Tuning a minibinder against a Serratia HNH endonuclease

The target was an HNH endonuclease from Serratia.

Target sequence: MNIPLPSQKYLIERLIYHPSSGEFFWKEIAECSGKDAAWNAKYAGKVAGVVCQRYGYRRMCIDGVHYRANRIAWRISTGDDPGELCIDHIDGDKSNDAIANLRLVTHSENMRNRGSQSNSSSGMKGIYWHKRDKKWIARACVNGKFQCLGRFETAEEAFEAYKKGVSNIHGEFANHGDTK

Starting binder sequence: MSEEEKEKFEKEIDELLKQLRESHKILKKFEEAKGSSERKKYQKELKKKRKDIEKKAEEVLEENKNNKSQKRMKKQIKIILKVLKFMAEYEKKQ

The two are predicted to dock like this:
């Protein structure tokens, strides 16, 4: 589930976004309290966001909530919240949040763009994209052997089939890998 | 919609996004320009480039106006138009 984004107006009040480079800088906030003054002393005018070493995405913490910078760039530039859709980096550089490097994709398209290892970091075990067939394949391990559970148009359909197939095969509690 | 038609629509969107990225390279040159003559040159290039992208985006939307199965792709094109407007306003502030 994607966290709702702050409003475009609020983000523009808090950030300077450079659409050609994808860089963000913190704006100074109105100092209604000493806490506000302390925040300004630490952050105002400085680079907003940090590239995540593990996944390569830039993220920023706004009012205690962590956001991916590509979604913030999208909100500032378009006024829209992508909601359950994903924002893909066209050049493959996950730290390049220039608005022209961003495109709107479904979750299944995003997983397909990540390649054959989408099930290791996405939380959707038991599915993979088959490039030749242009289908999602669901499979489960049964007695040490993988069995095909079907071919599907979307990753979500394949994952539902995987969960159903694993539950039937094991007949009890199963870890589907859909938790964070 | 056939798989081939979907792929054509996706390629048209990819081309629009490529053109948008090219306009951003010109925008960067505009931001870096040191004289008023050079800035006017890039401003004219940006204006023409945005008009060309806008025209193509509207053509692709019209070609697919009855395609209800590709809502996300139509949204992407409408977003490109919003980004062009945002970039024009950004340019004025520079």
């Amino acid at each position: 589930m994607n966290i709702p984004l702050p409003s475009q107006k609020y983000l523009i009040e808090r950030l300077i976004y450079h659409p050609s480079s994808g860089e963000f800088f913190w704006k100074e906030i109105a100092e209604c309290s000493g806490k506000d003054a302390a925040w300004n002393a630490k952050y105002a005018g400085k680079v907003a966001g940090v590239v995540c070493q593990r996944y390569g995405y830039r993220r920023m913490c706004i009012d205690g909530v962590h956001y991916r910078a590509n979604r913030i760039a999208w909100r500032i530039s378009t006024g829209d919240d992508p909601g359950e859709l994903c924002i893909d980096h066209i050049d493959g550089d996950k730290s390049n949040d220039a608005i022209a490097n961003l495109r709107l994709v479904t979750h299944s398209e995003n997983m397909r763009n990540r390649g054959s290892q989408s099930n290791s970091s996405s939380g959707m075990k038991g599915i993979y994209w088959h490039k030749r067939d242009k289908k999602w394949i669901a499979r489960a391990c049964v007695n040490g052997k993988f069995q095909c559970l079907g071919r599907f148009e979307t990753a979500e359909e394949a994952f539902e089939a995987y969960k159903k197939g694993v539950s039937n095969i094991h007949g009890e509690f199963a870890n589907h890998g859909d938790t964070k | 919609m056939s798989e081939e038609e979907k792929e054509k629509f996706e390629k048209e969107i990819d081309e629009l996004l490529k053109q948008l990225r090219e306009s951003h390279k010109i925008l960067k040159k505009f931001e870096e320009a040191k004289g008023s003559s050079e800035r006017k040159k890039y401003q004219k290039e940006l204006k023409k480039k945005r008009k060309d992208i806008e025209k193509k985006a509207e053509e692709v939307l019209e070609e697919n106006k009855n395609n209800k199965s590709q809502k996300r792709m139509k949204k992407q094109i409408k977003i490109i138009l919003k980004v062009l407007k945002f970039m024009a306003e950004y340019e004025k502030k520079q």

Every structure and every verdict on binding came from computation, not measurement.

The first step was Tyr90Trp, in the binder's third helix, where the tyrosine had rested against target Pro19. The substitution was predicted to boost binding greatly and was carried forward. Tryptophan kept the proline contact and also reached target His18, so its larger ring probably covered this patch more fully. Elsewhere, binder Lys75 replaced Lys82 as the salt-bridge partner of target Asp80, and binder Asp14 lost its bridge to target Arg103.

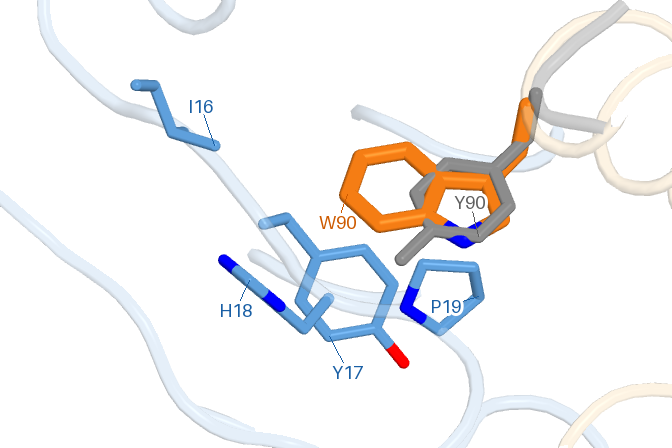
Tyr90Trp beside target Ile16, Tyr17, His18 and Pro19, with the old side chain in gray, the new one in orange and target residues in blue. Only one of the repeated predictions is pictured each time, with dashes for its possible hydrogen bonds; the description keeps to bonds found in a majority of the models.

Lys28Asn shortened a first-helix side chain that lay against target Ser20. Compared with the best design so far, it was predicted to be damaging and was dropped. Asparagine hardly reached the serine, suggesting that lysine's length had been useful.

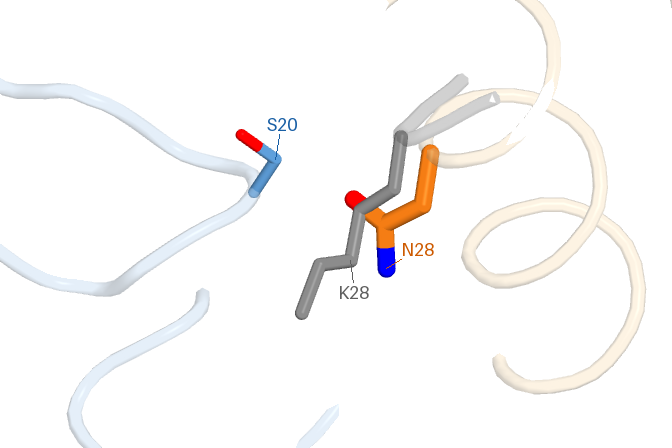
Lys28Asn beside target Ser20.

Next came Lys75Trp in the third helix, replacing a lysine that paired with target Asp80 and touched target Leu104. This was predicted to diminish binding, so lysine stayed. Tryptophan hydrogen-bonded to Asp80 and met Pro82, Leu85 and Leu104 on the target, while binder Lys82 regained its salt bridge. The wider contact apparently did not make up for losing a flexible, positive side chain.

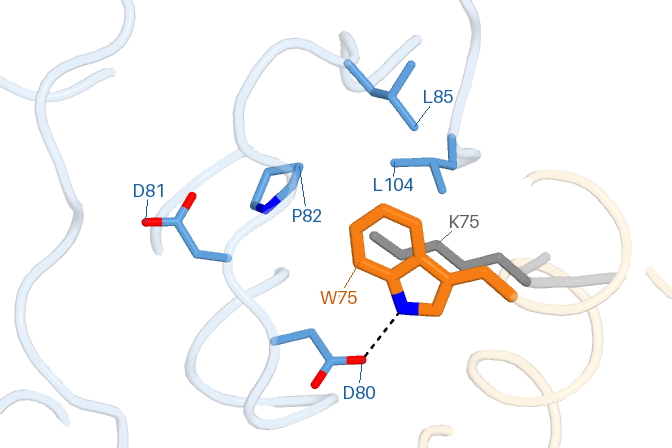
Lys75Trp among target Asp80, Pro82, Leu85 and Leu104.

Asn66Asp placed a negative charge at a binder loop position with no lasting contact to the target. It was predicted to be tolerated but brought no clear gain and was not kept. Aspartate also stayed clear of the target, which probably explained the indifference.

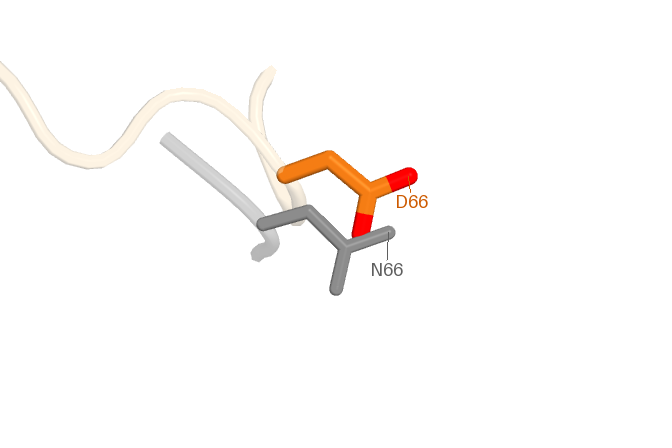
Asn66Asp, with no target residue near enough to be drawn.

Glu31Gln removed the charge from a first-helix residue that hydrogen-bonded to target Ser20. The prediction was for diminished binding, and glutamate was retained. Glutamine preserved the hydrogen bond, but binder Lys82 lost touch with target Thr78, and binder Trp90 with target His18. The local contacts offered no clear cause.

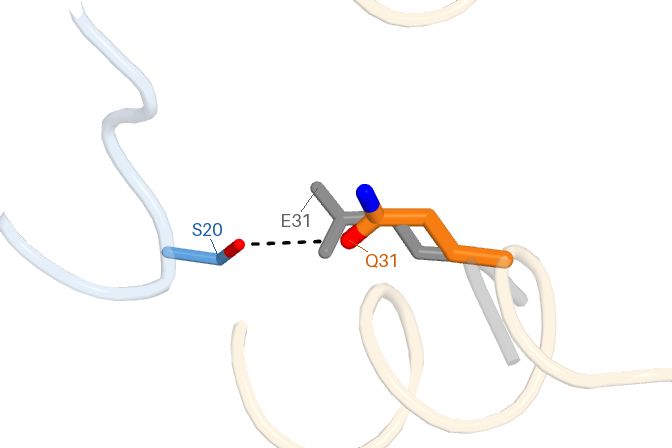
Glu31Gln beside target Ser20.

Leu20Ala trimmed a first-helix side chain that sat against target Ala100. It was predicted to be damaging and was set aside. Alanine made no consistent contact, and several third-helix interactions disappeared, including the hydrogen bond from binder Arg72 to the backbone of target Leu104. Leucine's nonpolar bulk may have helped seat both helices.

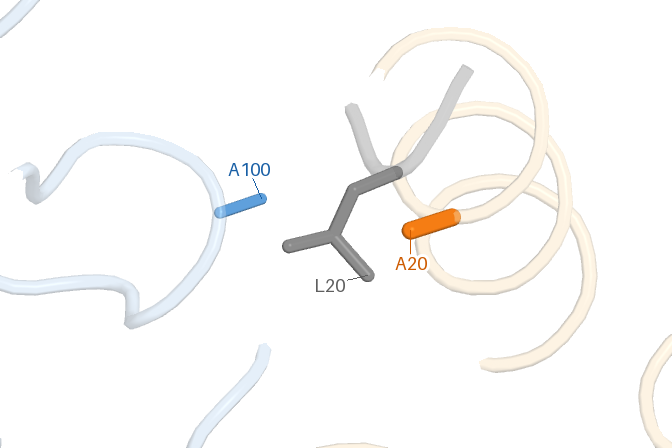
Leu20Ala beside target Ala100.

Val83Arg put a long, charged residue in the third helix, where valine had touched target Ile99. Predicted binding was sharply diminished, and valine remained. Arginine reached target Trp74, Thr78 and Ile99 and hydrogen-bonded to the target backbone at Ile99 and Leu102, but binder Leu20, Arg72 and Lys75 each lost a contact. Fitting a bulky charge into this largely nonpolar site probably cost more than the new bonds returned.

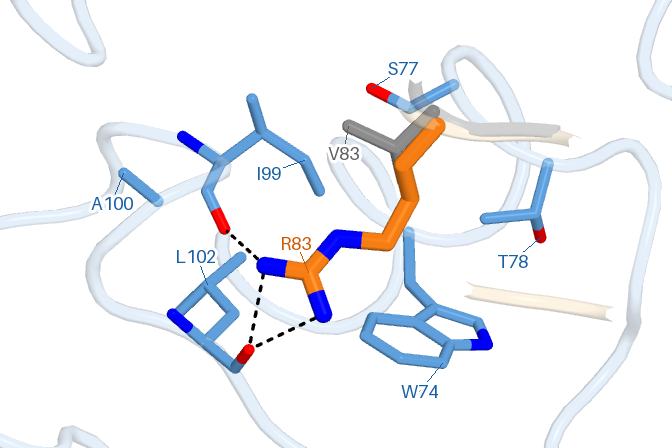
Val83Arg among target Trp74, Thr78, Ile99 and Leu102.

Trp90His revisited the binder ring that lay across target His18 and Pro19. This step was predicted to be severely damaging, so tryptophan was kept. Histidine touched only the proline, as tyrosine had. Together, the three residues suggested that this patch favored a broad aromatic surface.

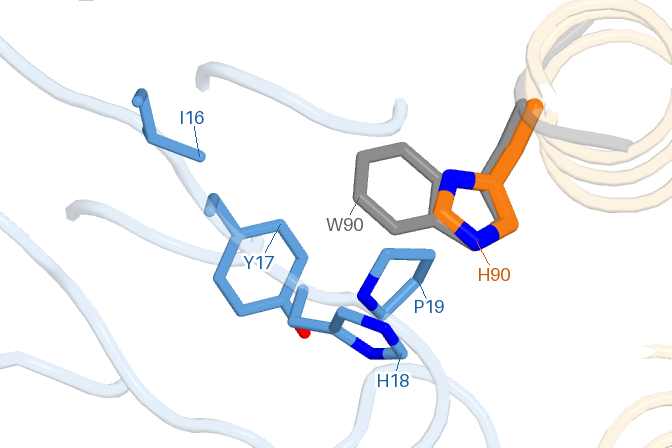
Trp90His beside target Ile16, Tyr17, His18 and Pro19.

Arg21Asp reversed the charge of a first-helix residue that leaned on target Ile90 and Ala100. It was predicted to diminish binding greatly and was discarded. The binder could not be placed reliably on the target, so there were no trustworthy contacts to explain the loss.

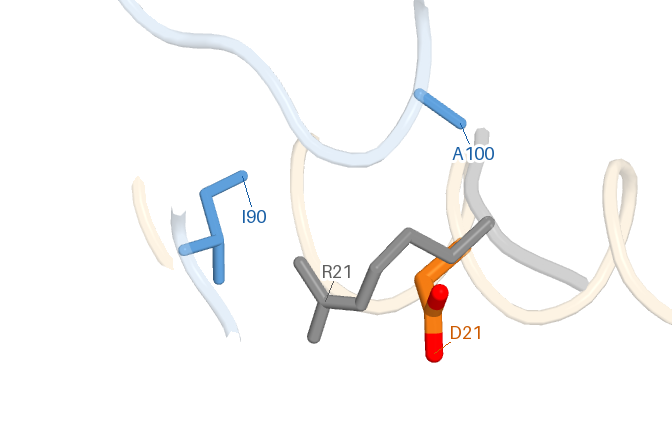
Arg21Asp with target Ile90 and Ala100.

With Lys75Leu, a nonpolar side chain replaced the binder lysine that bridged to target Asp80 and touched target Leu104. The substitution was predicted to be damaging and was not adopted. Leucine held on to Leu104 but could not pair with Asp80, which turned to binder Lys82. As with tryptophan, losing the positive charge at this position was a plausible cause.

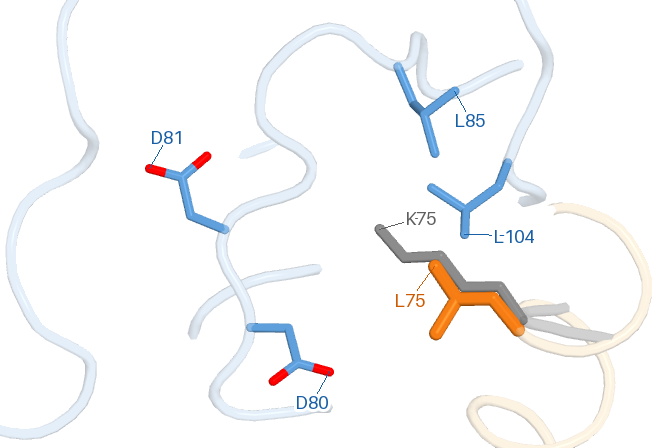
Lys75Leu among target Asp80, Asp81, Leu85 and Leu104.

Glu31Leu exchanged the binder's hydrogen-bond partner for target Ser20 for a nonpolar residue. It was predicted to be tolerated, and the best design so far stood unchanged. Leucine only grazed the serine, while binder Met87 gained contact with target Pro19 and binder Trp90 lost target His18. The new contact may have compensated, but neither the charge nor the hydrogen bond seemed essential, leaving glutamine's poorer result unexplained.

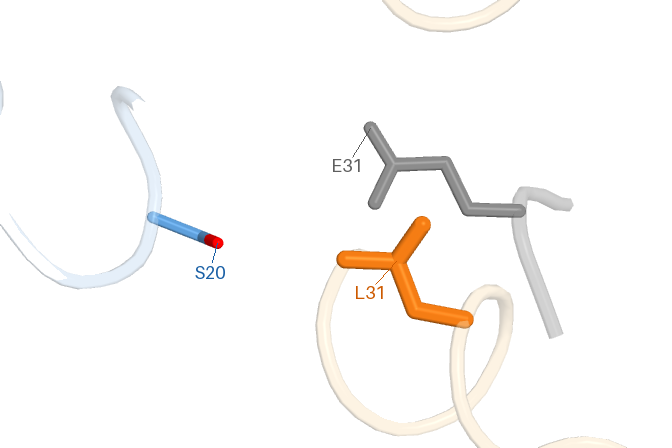
Glu31Leu beside target Ser20.

Ile79Ser introduced a small polar residue into the third helix, where isoleucine had pressed against target Trp74, Thr78 and Asp80. It was predicted to be highly advantageous and joined Trp90 in the best design so far. Serine touched only Trp74. Target Asp80 switched its salt bridge from binder Lys75 to Lys82, and binder Arg72 gained contact with target Leu85 while losing its hydrogen bond to the target backbone. Removing a branched, greasy group beside the aspartate may have let the helix settle more comfortably.

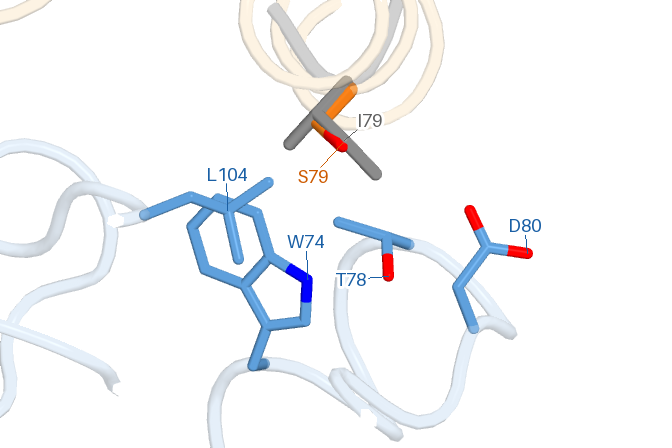
Ile79Ser among target Trp74, Thr78, Asp80 and Leu104.

Lys75Arg was made in this updated binder, where the lysine touched only target Leu104. Predicted binding was essentially unchanged, and lysine stayed. Arginine kept that contact, added target Leu85 and hydrogen-bonded to the backbone of target Asp81, while binder Arg72 let go of Leu104. The result fitted a preference for positive charge near this acidic loop, although the nonpolar replacements had been tried before Ser79 arrived.

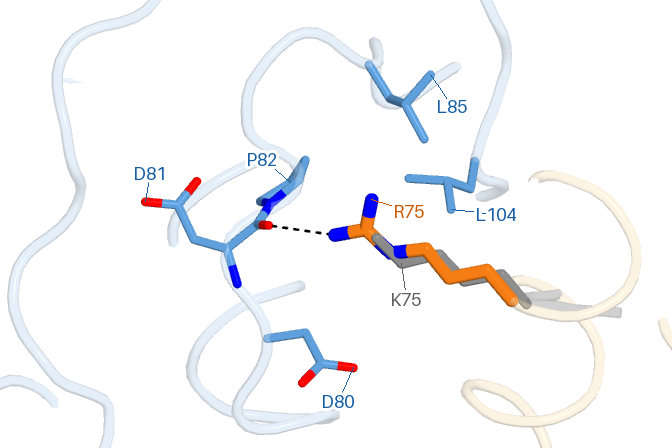
Lys75Arg among target Asp80, Asp81, Leu85 and Leu104.

His24Asn altered a first-helix residue that touched target Pro19, Ser20 and Ala100 and hydrogen-bonded to the proline's backbone. This step was predicted to boost binding and was carried forward. Asparagine bonded to the backbone of Ser20 instead and stayed against Ser20 and Ala100. The compact amide perhaps offered better hydrogen-bond geometry than the ring.

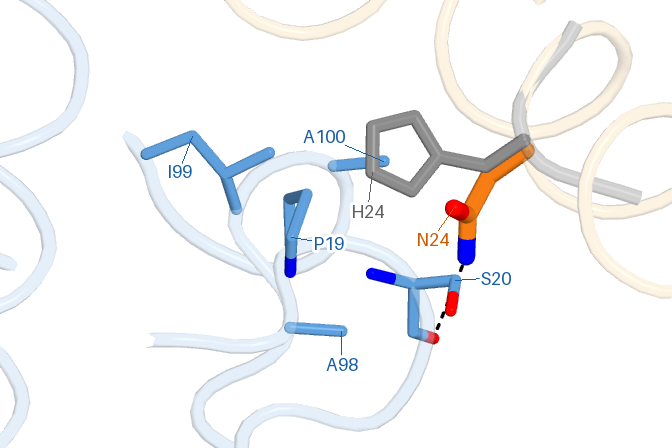
His24Asn beside target Pro19, Ser20 and Ala100.

Arg21Glu placed an acid where the binder's arginine lay along target Ile90 and Ala100. It was predicted to be tolerated, though it was not kept. Glutamate merely brushed Ala100, so arginine's contacts appeared dispensable. Negative charge alone was therefore unlikely to explain the aspartate result. Aspartate's poorer fit to helices may have mattered, as may the two substitutions adopted in between.

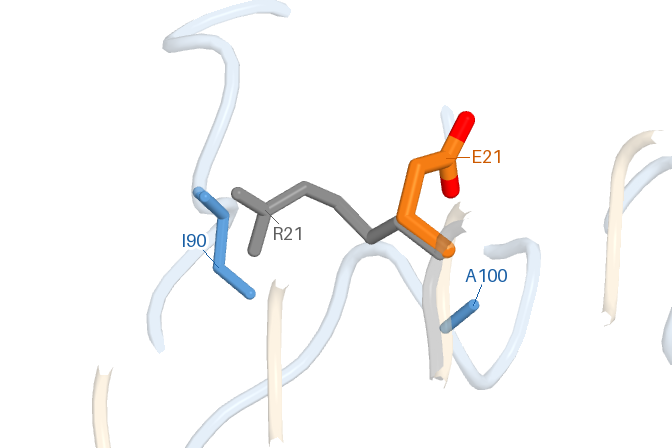
Arg21Glu with target Ile90 and Ala100.

Leu17Ser shrank a first-helix residue that rested on target Ile90 and Arg103. The predicted effect was neutral, and leucine was retained. Serine scarcely met Ile90, but binder Arg72 shifted to touch target Val105 and hydrogen-bond to the backbone of target Leu104. That adjustment may have offset the lost packing.

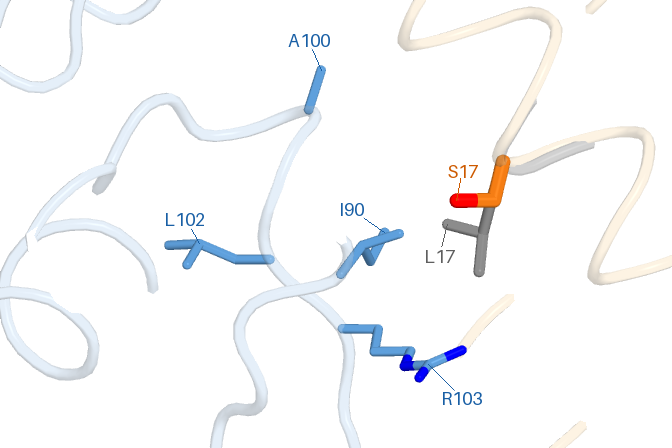
Leu17Ser among target Ile90, Ala100, Leu102 and Arg103.

Val83Ile added one carbon to the binder side chain facing target Ile99. It was predicted to be tolerated, with no clear advantage, so valine stayed. Isoleucine kept Ile99 and also reached target Trp74 and Thr78. Arginine had reached those residues too, which suggested that the site accepted modest nonpolar growth but not a long, charged group.

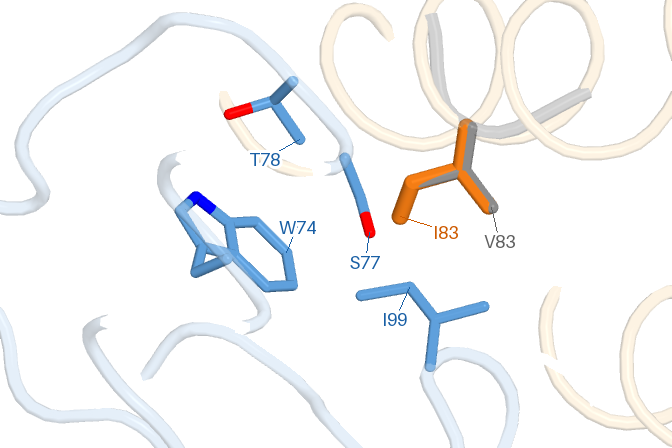
Val83Ile among target Trp74, Ser77, Thr78 and Ile99.

Arg21Phe put an aromatic ring in place of the binder arginine that contacted target Ile90 and Ala100. Binding was predicted to remain about the same, and the substitution was not adopted. Phenylalanine lay against target Asn101 instead, and binder Trp90 lost a contact with target Ile16. With basic, acidic and aromatic residues faring alike in this design, the position probably contributed little specific recognition.

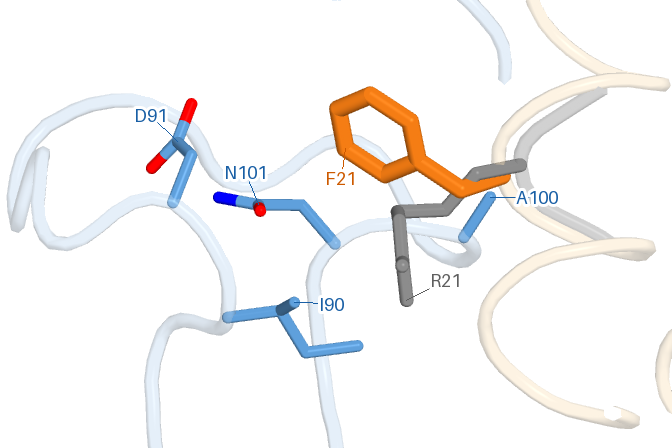
Arg21Phe among target Ile90, Asp91, Ala100 and Asn101.

The best design overall combined Tyr90Trp, Ile79Ser and His24Asn. It was predicted to bind far better than the starting design, and its interface was modelled with confidence.

Final binder sequence: MSEEEKEKFEKEIDELLKQLRESNKILKKFEEAKGSSERKKYQKELKKKRKDIEKKAEEVLEENKNNKSQKRMKKQIKSILKVLKFMAEWEKKQ

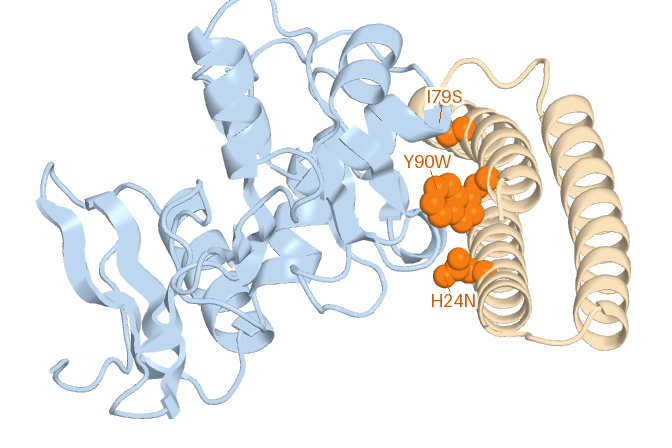
The whole final complex, with the target in pale blue, the binder in pale orange and the side chains that differ from the start as orange spheres.

The predictions favored a binder that met this target with its first and third helices. On the third, they favored a large aromatic residue at position 90 against target Ile16, His18 and Pro19, a small serine at 79 beside target Trp74, a compact nonpolar residue at 83 against target Ile99, and lysine or arginine at 75. Binder Arg72, Gln76, Lys82, Phe86 and Met87 supplied salt bridges, a hydrogen bond to the target backbone and further packing, but were never varied, so their importance went untested.

On the first helix, the predictions favored leucine at 20 against target Ala100, with asparagine at 24 and lysine at 28 beside target Ser20. Binder positions 17, 21 and 31 were more permissive, though aspartate at 21 and glutamine at 31 were disfavored. The other changes to avoid were a smaller ring at 90, arginine at 83, shorter side chains at 20 or 28, and nonpolar residues at 75. Throughout, a suitable size and chemistry served predicted binding better than simply touching more of the target.